# Fitting a nanobody to an Hpt domain

The site on this Hpt domain-containing protein from Gammaproteobacteria mixes greasy and charged chemistry. The target's L7, I8, L11 and F112 offer nonpolar surface, while its D4, D13, K14 and R113 carry charges. A binder has to cover the first group without stranding the second away from water or an opposite charge.

Target sequence: MTSDQLLILPLLDKSVIQTMSNDVGADTCQQLSLLFIHELEQLLQKISLAIEQQQVSDVIDAVHILKNSAALYGAARLAWIASEIHEDTSYTTTELLQRSGDLVNIAQQTLFRYQAHFKDENKRKGFND

Starting nanobody sequence: QVQLQESGGGLVQAGGSLRLSCAGSGRALSEYDMAWFRQAPGKEREFVSSIIAGFPGAVYRDSVKGRFTIARDNAANAVYLQMNSLKPEDTAVYYCAARNEDTRKTYWGQGTQVTVSS

Co-folded model of the target and the binder:
């Protein structure tokens, strides 16, 4: 595993979003992307709480859901770290919880990037008749 | 198109502190995702810390959490790495990197040597 993955993989892969928009239409793509943002917010809160409570099984379950959603919506960096946590059976409990803290930080960055991309566009669309 | 120059490296005793600086020219660093990497002799380059454009939350390599802090100074067009509680295993050449996620181009500085003696 190269250390470059935390810089090279995009937080928001615009090509995945464009392919989705082409497949389902721009309005549907926007609606689905806003649902992803909402799901990410909920999963982030759930994972953060589970880390604080040291509930490893709750962390793994939420990370599994997040891995699949992130991949679908083009959040490649988040999908990568979620996959590392979910699929690597060599972590001790302490290591898994620490790595899950890294995931929370990347999820916050991802959420910010998606909110800027989709919610700012939605506001502009509302103003531009 | 952006050029990066690191400074602030040197020789320090274990437990000491250094602050690395990454000065940008040609473009505003506020437009880029910024990161610090390091490379010890005979080892692969490894991630240390990053901070993305427009969001103050940072990501750290696990082994440096609580000891290192990355920060932007947009007025100085610079990014810093404050390194506290330094250990001999932190000995490496430290590189600043800037990445434009839209173009996926990454720009690297030439590096600054950090040496931590026991």
């Amino acid at each position: 595993m190269t250390s470059d993955q935390l810089l090279i993989l995009p937080l928001l892969d615009k090509s995945v979003i464009q392919t989705m928009s082409n497949d389902v239409g721009a309005d549907t793509c926007q609606q689905l992307s806003l649902l992803f943002i909402h799901e990410l917010e909920q999963l982030l809160q759930k994972i953060s709480l589970a880390i604080e409570q040291q509930q490893v099984s709750d962390v793994i379950d939420a990370v599994h859901i997040l891995k699949n959603s992130a991949a679908l919506y083009g959040a490649a960096r988040l999908a990568w770290i979620a996959s590392e946590i979910h699929e690597d059976t060599s972590y001790t409990t302490t290591e898994l919880l620490q790595r899950s803290g890294d995931l929370v930080n990347i999820a916050q960055q991802t959420l910010f990037r998606y909110q800027a991309h989709f919610k700012d566009e939605n506001k502009r669309k509302g103003f531009n008749d | 198109q952006v050029q990066l120059q690191e400074s602030g490296g040197g020789l320090v005793q274990a437990g000491g502190s250094l602050r690395l600086s990454c000065a940008g020219s040609g473009r505003a660093l506020s437009e880029y995702d910024m990161a610090w990497f390091r490379q010890a002799p005979g080892k692969e380059r490894e991630f240390v810390s990053s901070i993305i454009a427009g969001f103050p939350g940072a990501v750290y390599r696990d082994s440096v959490k609580g000891r290192f802090t990355i920060a932007r100074d947009n007025a100085a067009n610079a990014v810093y790495l404050q390194m506290n509680s330094l250990k001999p295993e932190d000995t490496a050449v430290y590189y600043c990197a800037a990445r434009n996620e839209d173009t996926r181009k990454t720009y690297w500085g030439q590096g600054t040597q950090v040496t931590v003696s026991s």

Residues are numbered sequentially along each chain, not by an antibody scheme. All structures and binding effects here come from computation, and none is an experimental measurement. Every mutation is in the nanobody. Each variant is built on and compared with the working design, the best so far, and its mutations are dropped unless said to carry forward.

## 1. I52P/A97E

In CDR2, I52 packs against the target's L11 and Q109, while A97 in CDR3 grazes target L7. What does I52P/A97E do?

Predicted affinity decreases sharply, and no reliable binding pose emerges. Proline may distort the CDR2 backbone, or glutamate may bring an unpaired charge beside a leucine.

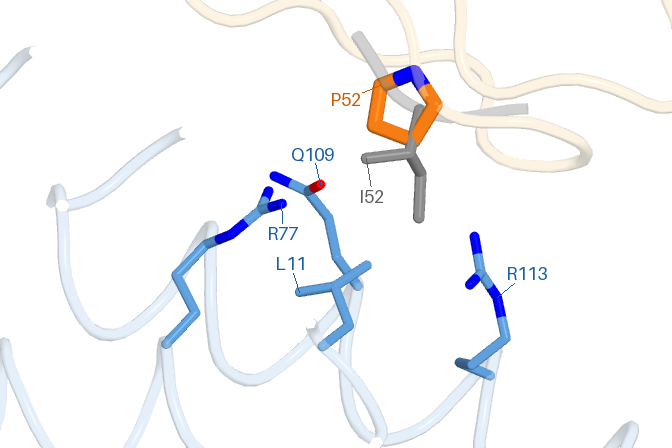
I52P near target L11, R77, Q109 and R113, with the old side chain gray, the new one orange and target residues blue. Each close-up shows one of several predicted models, with close polar atoms joined by dashes; the text goes by what most predictions agree on, which may be fewer bonds.

## 2. I52R/F55Y

Beside I52 and its contacts with target L11 and Q109, the CDR2 residue F55 rests on target Q109 and F112. How does I52R/F55Y fare?

It is predicted to diminish binding greatly, with no dependable pose. Both mutations add polarity to nonpolar side chains, and arginine might also be repelled by the target's R113.

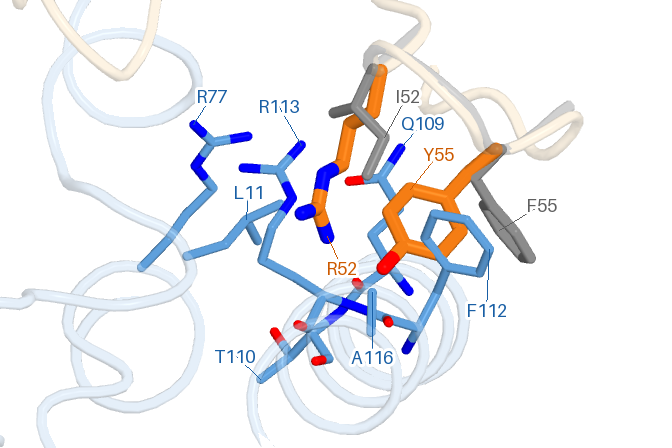
I52R/F55Y overlaid on the earlier pose, with target L11, Q109, F112 and R113.

## 3. A53Q/E101W/R104Y

A53 in CDR2 brushes target F112 and R113. In CDR3, E101 packs against target P10 and L11, hydrogen-bonds to the L11 backbone and pairs with R113, while R104 pairs with target D13. What follows from A53Q/E101W/R104Y?

Predicted affinity decreases, and the pose becomes uncertain. The aromatic replacements cannot form salt bridges, a plausible cause, though the glutamine may contribute.

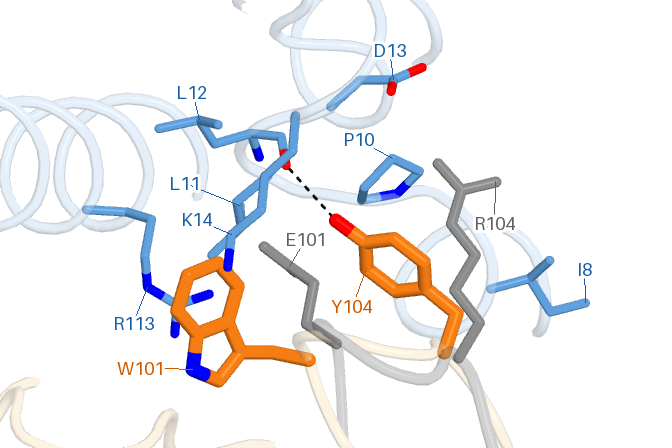
E101W/R104Y with target P10, L11, D13 and R113.

## 4. G57V/R99T

G57 in CDR2 only skims target Q109. R99 in CDR3 lies against target L7 and I8 and hydrogen-bonds to their backbone. What is the effect of G57V/R99T?

The pair is predicted to boost binding strongly and carries forward into the working design. V57 packs against target N105 and makes a backbone hydrogen bond with Q109, as the nanobody's A58 now does with N105. T99 hardly reaches L7, but the nanobody's R104 now bonds to that residue's backbone. Some framework contacts with target S3 and Q98 lapse. Valine may steady CDR2, and threonine may free room for CDR3, but their contributions cannot be separated.

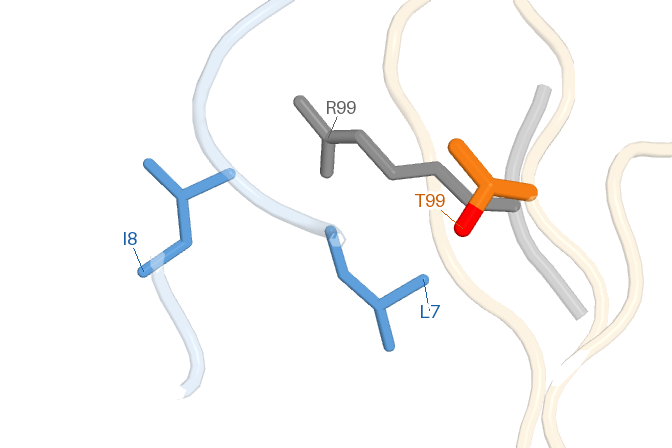
R99T beside target L7 and I8.

## 5. F55Y/R104I

F55 now covers target Q108, Q109 and F112. R104 hydrogen-bonds to the backbone of target L7 and I8 and packs against P10, but sits near the like-charged R77. Where does F55Y/R104I lead?

It leads to a large decrease in predicted affinity. Y55 keeps only F112, and I104 just grazes I8. Isoleucine's side chain cannot donate hydrogen bonds, and the lost contacts probably outweigh any relief from charge repulsion.

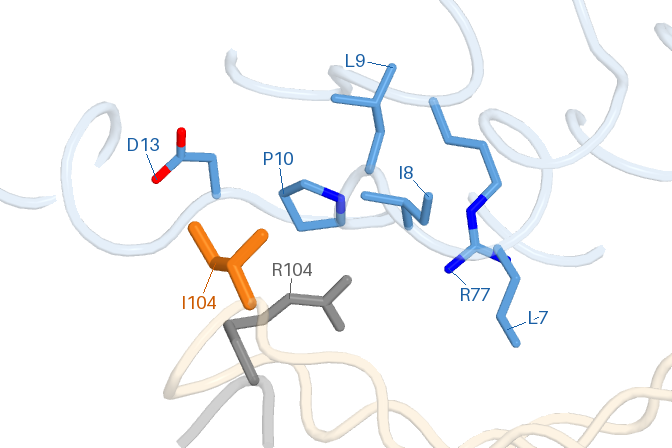
R104I with target L7, I8, P10, D13 and R77.

## 6. A35V/E101D/D102E

A35 in CDR1 packs against target L7. In CDR3, E101 leans on and pairs with target R113, and D102 forms a salt bridge with target K14. What comes of A35V/E101D/D102E?

Although every charge is preserved, predicted affinity decreases steeply. D101 still pairs with R113, but V35 and E102 hold no stable target contact, and the nanobody's R104 loses its bonds to the L7 and I8 backbone. The spacing of the acids may matter as much as their charge.

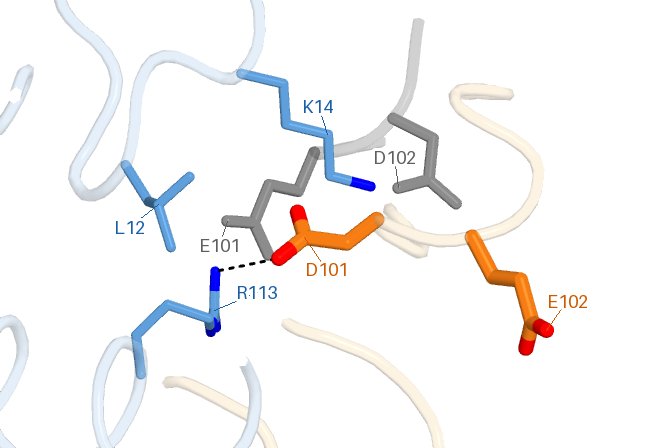
E101D/D102E with target L12, K14 and R113.

## 7. I52V/T106L

I52 sits on target L11 and Q109, and T106 in CDR3 makes glancing contact with target L7. How does I52V/T106L compare?

It is predicted to diminish binding. V52 keeps the same partners and L106 packs against L7 and I8, yet the nanobody's R104 loses its hydrogen bonds to the target backbone. That loss, or a looser fit from the shorter valine, could be responsible.

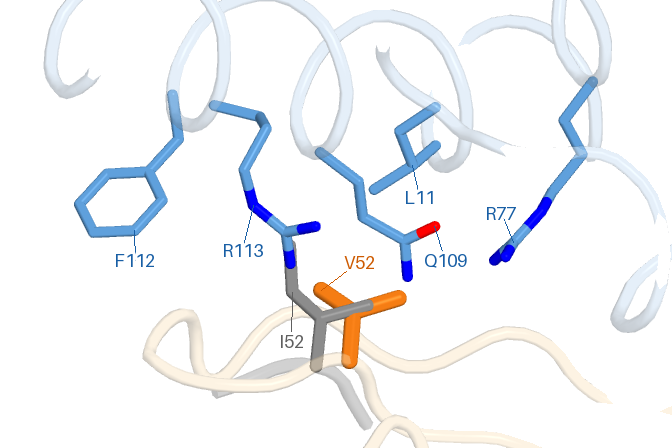
I52V with target L11, Q109, F112 and R113.

## 8. A35G/I52T/T99S

A35 packs against target L7, T99 lightly touches it, and I52 meets target L11 and Q109. What happens when A35G/I52T/T99S shrinks all three?

Predicted affinity decreases markedly. S99 gains packing and a backbone hydrogen bond at L7, but G35 nearly loses that leucine and T52 loses L11. The nanobody's F55 also slips off target Q108 and Q109. Thinner coverage of the leucines is a likely cost.

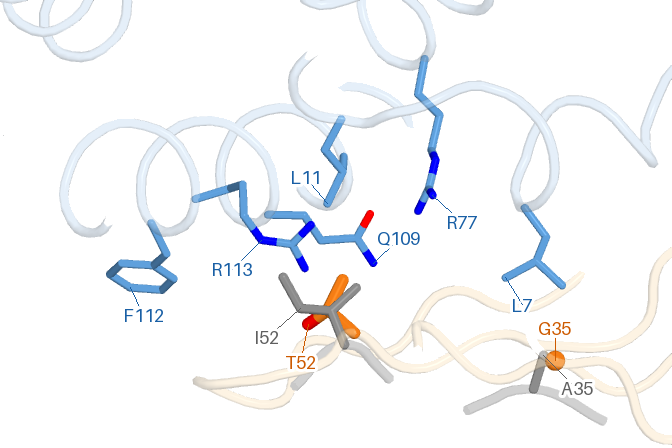
I52T/A35G with target L7, L11, Q109 and R113.

## 9. A35F/A58F/D102S

A35 lies against target L7, A58 in CDR2 makes a backbone hydrogen bond with target N105, and D102 pairs with target K14. What does A35F/A58F/D102S bring?

The variant is predicted to diminish binding severely and cannot be placed with confidence. The rings may crowd spaces that suited alanine, and serine offers K14 no opposite charge.

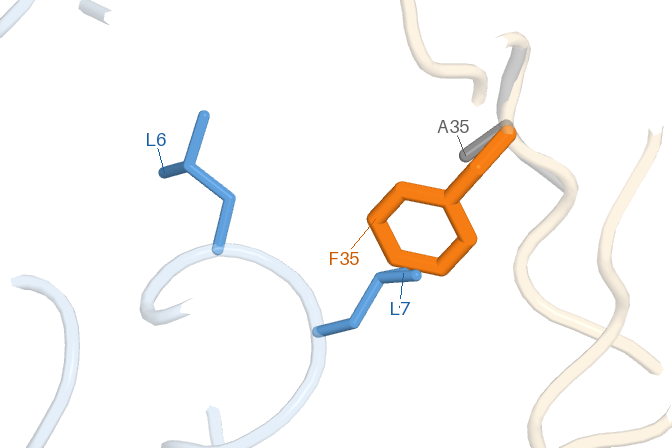
A35F overlaid on the earlier pose, with target L6 and L7.

## 10. D33Y/G54S

D33 in CDR1 forms a salt bridge with target R113, and G54 in CDR2 brushes target F112. How does the complex respond to D33Y/G54S?

Predicted affinity decreases greatly, leaving no trustworthy pose. Tyrosine removes a charge partner for R113, and serine may restrict a turn that relies on glycine's flexibility.

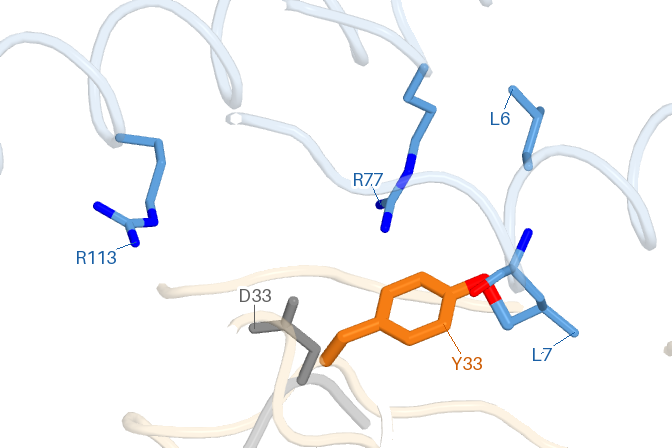
D33Y with target L6, L7, R77 and R113.

## 11. S50E/G54R/F55P

Within CDR2, S50 skims target Q109, G54 skims target F112, and F55 packs against both and Q108. What does S50E/G54R/F55P change?

A large decrease in predicted affinity follows, without a settled pose. Losing the aromatic ring, adding charges and constraining the loop could each disturb the fit against this helix.

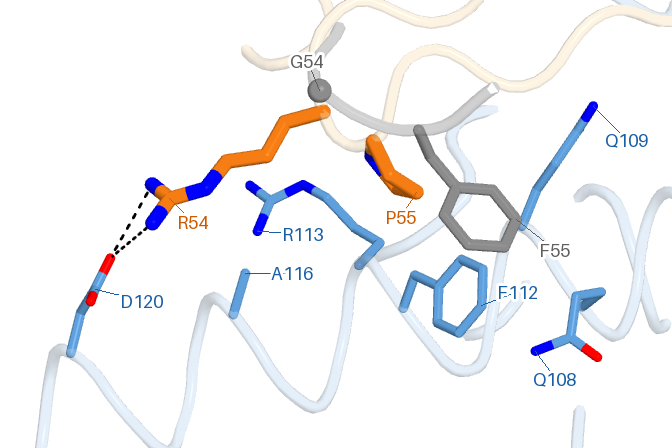
F55P/G54R with target Q108, Q109, F112 and R113.

## 12. V57P/T99V

V57 packs against target N105 and makes a backbone hydrogen bond with Q109, while T99 grazes target L7. What is the result of V57P/T99V?

The pair is predicted to diminish binding substantially. P57 keeps the Q109 bond but loses N105, V99 packs against L7, and CDR1 picks up contacts with the target's C-terminal tail. These contacts do not readily explain so large a drop.

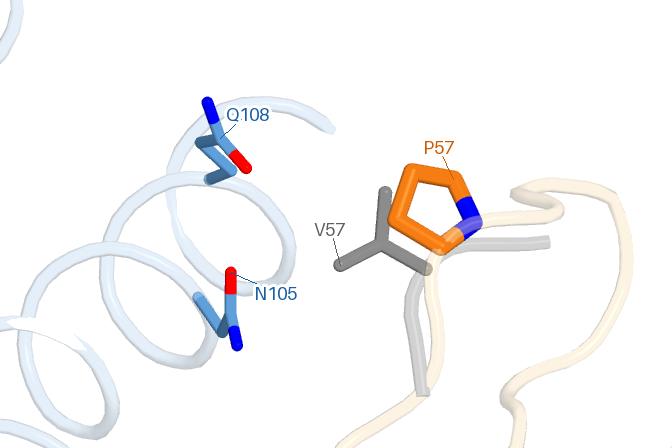
V57P beside target N105 and Q108.

## 13. D33A/T99S/D102Y

D33 pairs with target R113 and D102 with target K14, while T99 sits at the edge of target L7. How does D33A/T99S/D102Y perform?

Predicted affinity decreases sharply, and no convincing pose is found. Removing both acids probably costs the most, in line with the other variants that replace either one.

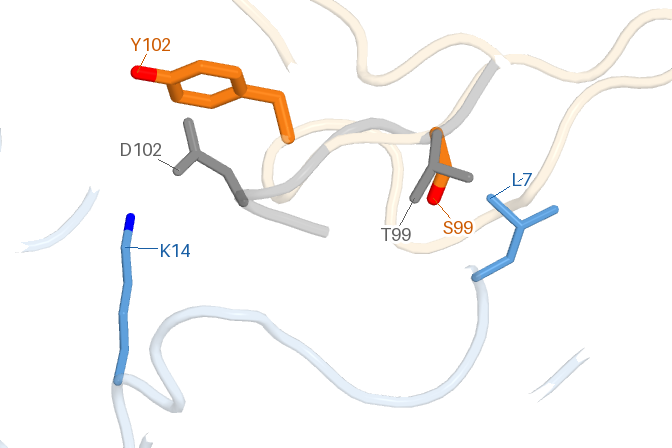
D102Y/T99S overlaid on the earlier pose, with target L7 and K14.

## 14. A35V/E101D/T106L

A35 packs against target L7, T106 only brushes it, and E101 lies along target R113 in a salt bridge. What does A35V/E101D/T106L do?

This combination is predicted to boost binding greatly and becomes the working design. The pose shifts. D101 keeps its R113 salt bridge, packs against target P10, L11 and L12, and hydrogen-bonds to the backbone of L11 and L12. V35 packs against L7, and L106 against target D4 and I8. The nanobody's R104 regains target D13, while its V57 lets go of N105 and Q109.

The shorter acid may let CDR3 nestle against the target's loop. Each of these mutations also appears in a losing variant (6 or 7), so the gain seems to depend on combining them, on keeping D102 and I52, or on both.

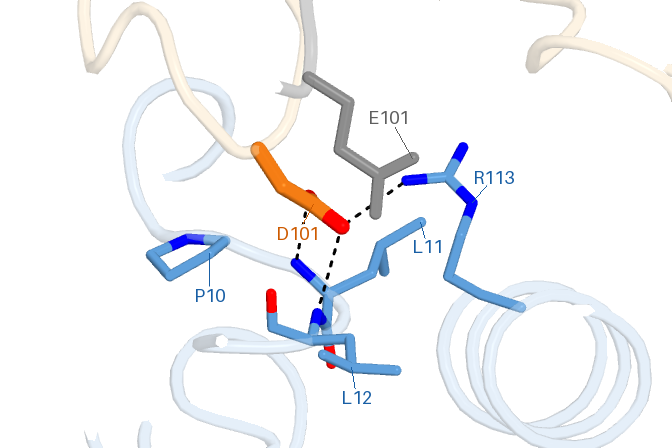
E101D with target P10, L11, L12 and R113.

## 15. A53V/F55L

A53 lightly touches target F112 and R113, and F55 packs against target Q109 and F112. What happens with A53V/F55L?

Predicted affinity decreases by a wide margin. V53 only grazes R113, L55 keeps F112 but loses Q109, and the nanobody's I52 comes off target L11. Despite new contacts elsewhere, CDR2 appears to fit less well, perhaps because leucine lacks the ring's broad face.

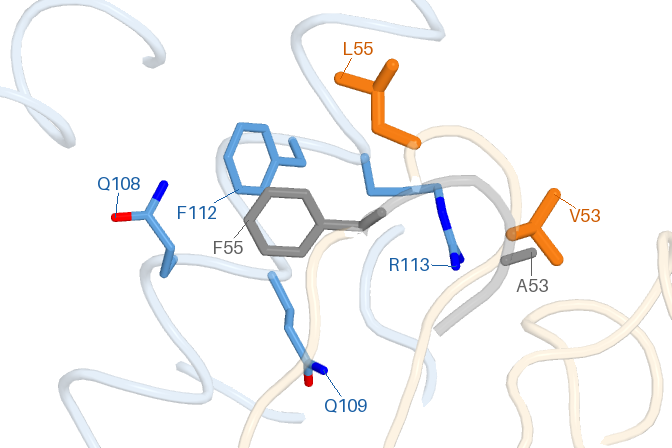
F55L/A53V with target Q108, Q109, F112 and R113.

## What this target wants

The best design overall is variant 14, carrying A35V/G57V/R99T/E101D/T106L. Its interface is modelled with confidence, and its predicted affinity is far above that of the starting nanobody.

Final nanobody sequence: QVQLQESGGGLVQAGGSLRLSCAGSGRALSEYDMVWFRQAPGKEREFVSSIIAGFPVAVYRDSVKGRFTIARDNAANAVYLQMNSLKPEDTAVYYCAATNDDTRKLYWGQGTQVTVSS

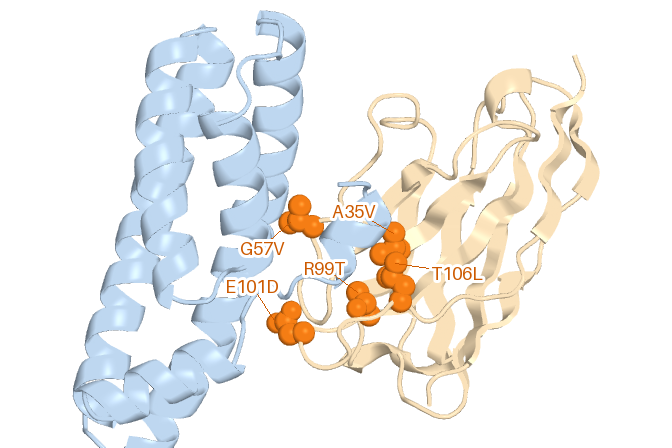
The final complex, with the target pale blue, the nanobody pale orange and side chains that differ from the start as orange spheres.

The predictions favor well-spaced charge partners. The nanobody's D33 and D101 meet target R113, its D102 meets K14, its R104 meets D13, and its framework R45 meets D4. D101 also grips the backbone of the target's loop at L11 and L12.

They also favor closely fitted nonpolar side chains. The nanobody's V35 and F37 cover target L7, its L106 covers I8, its I52 spans L11 and Q109, its F55 spans Q109 and F112, and its V59 rests on N105. V57 and T99 arrive together with a large predicted gain, although neither is a main contact in the final pose.

The predictions argue against replacing the nanobody's D33, I52, F55, D102 or R104, and against putting proline or extra charge into CDR2. Even conservative swaps such as D102E and I52V appear only in losing variants. Because every variant combines mutations, these are patterns across designs, and a mutation that fails in one combination can still belong in another.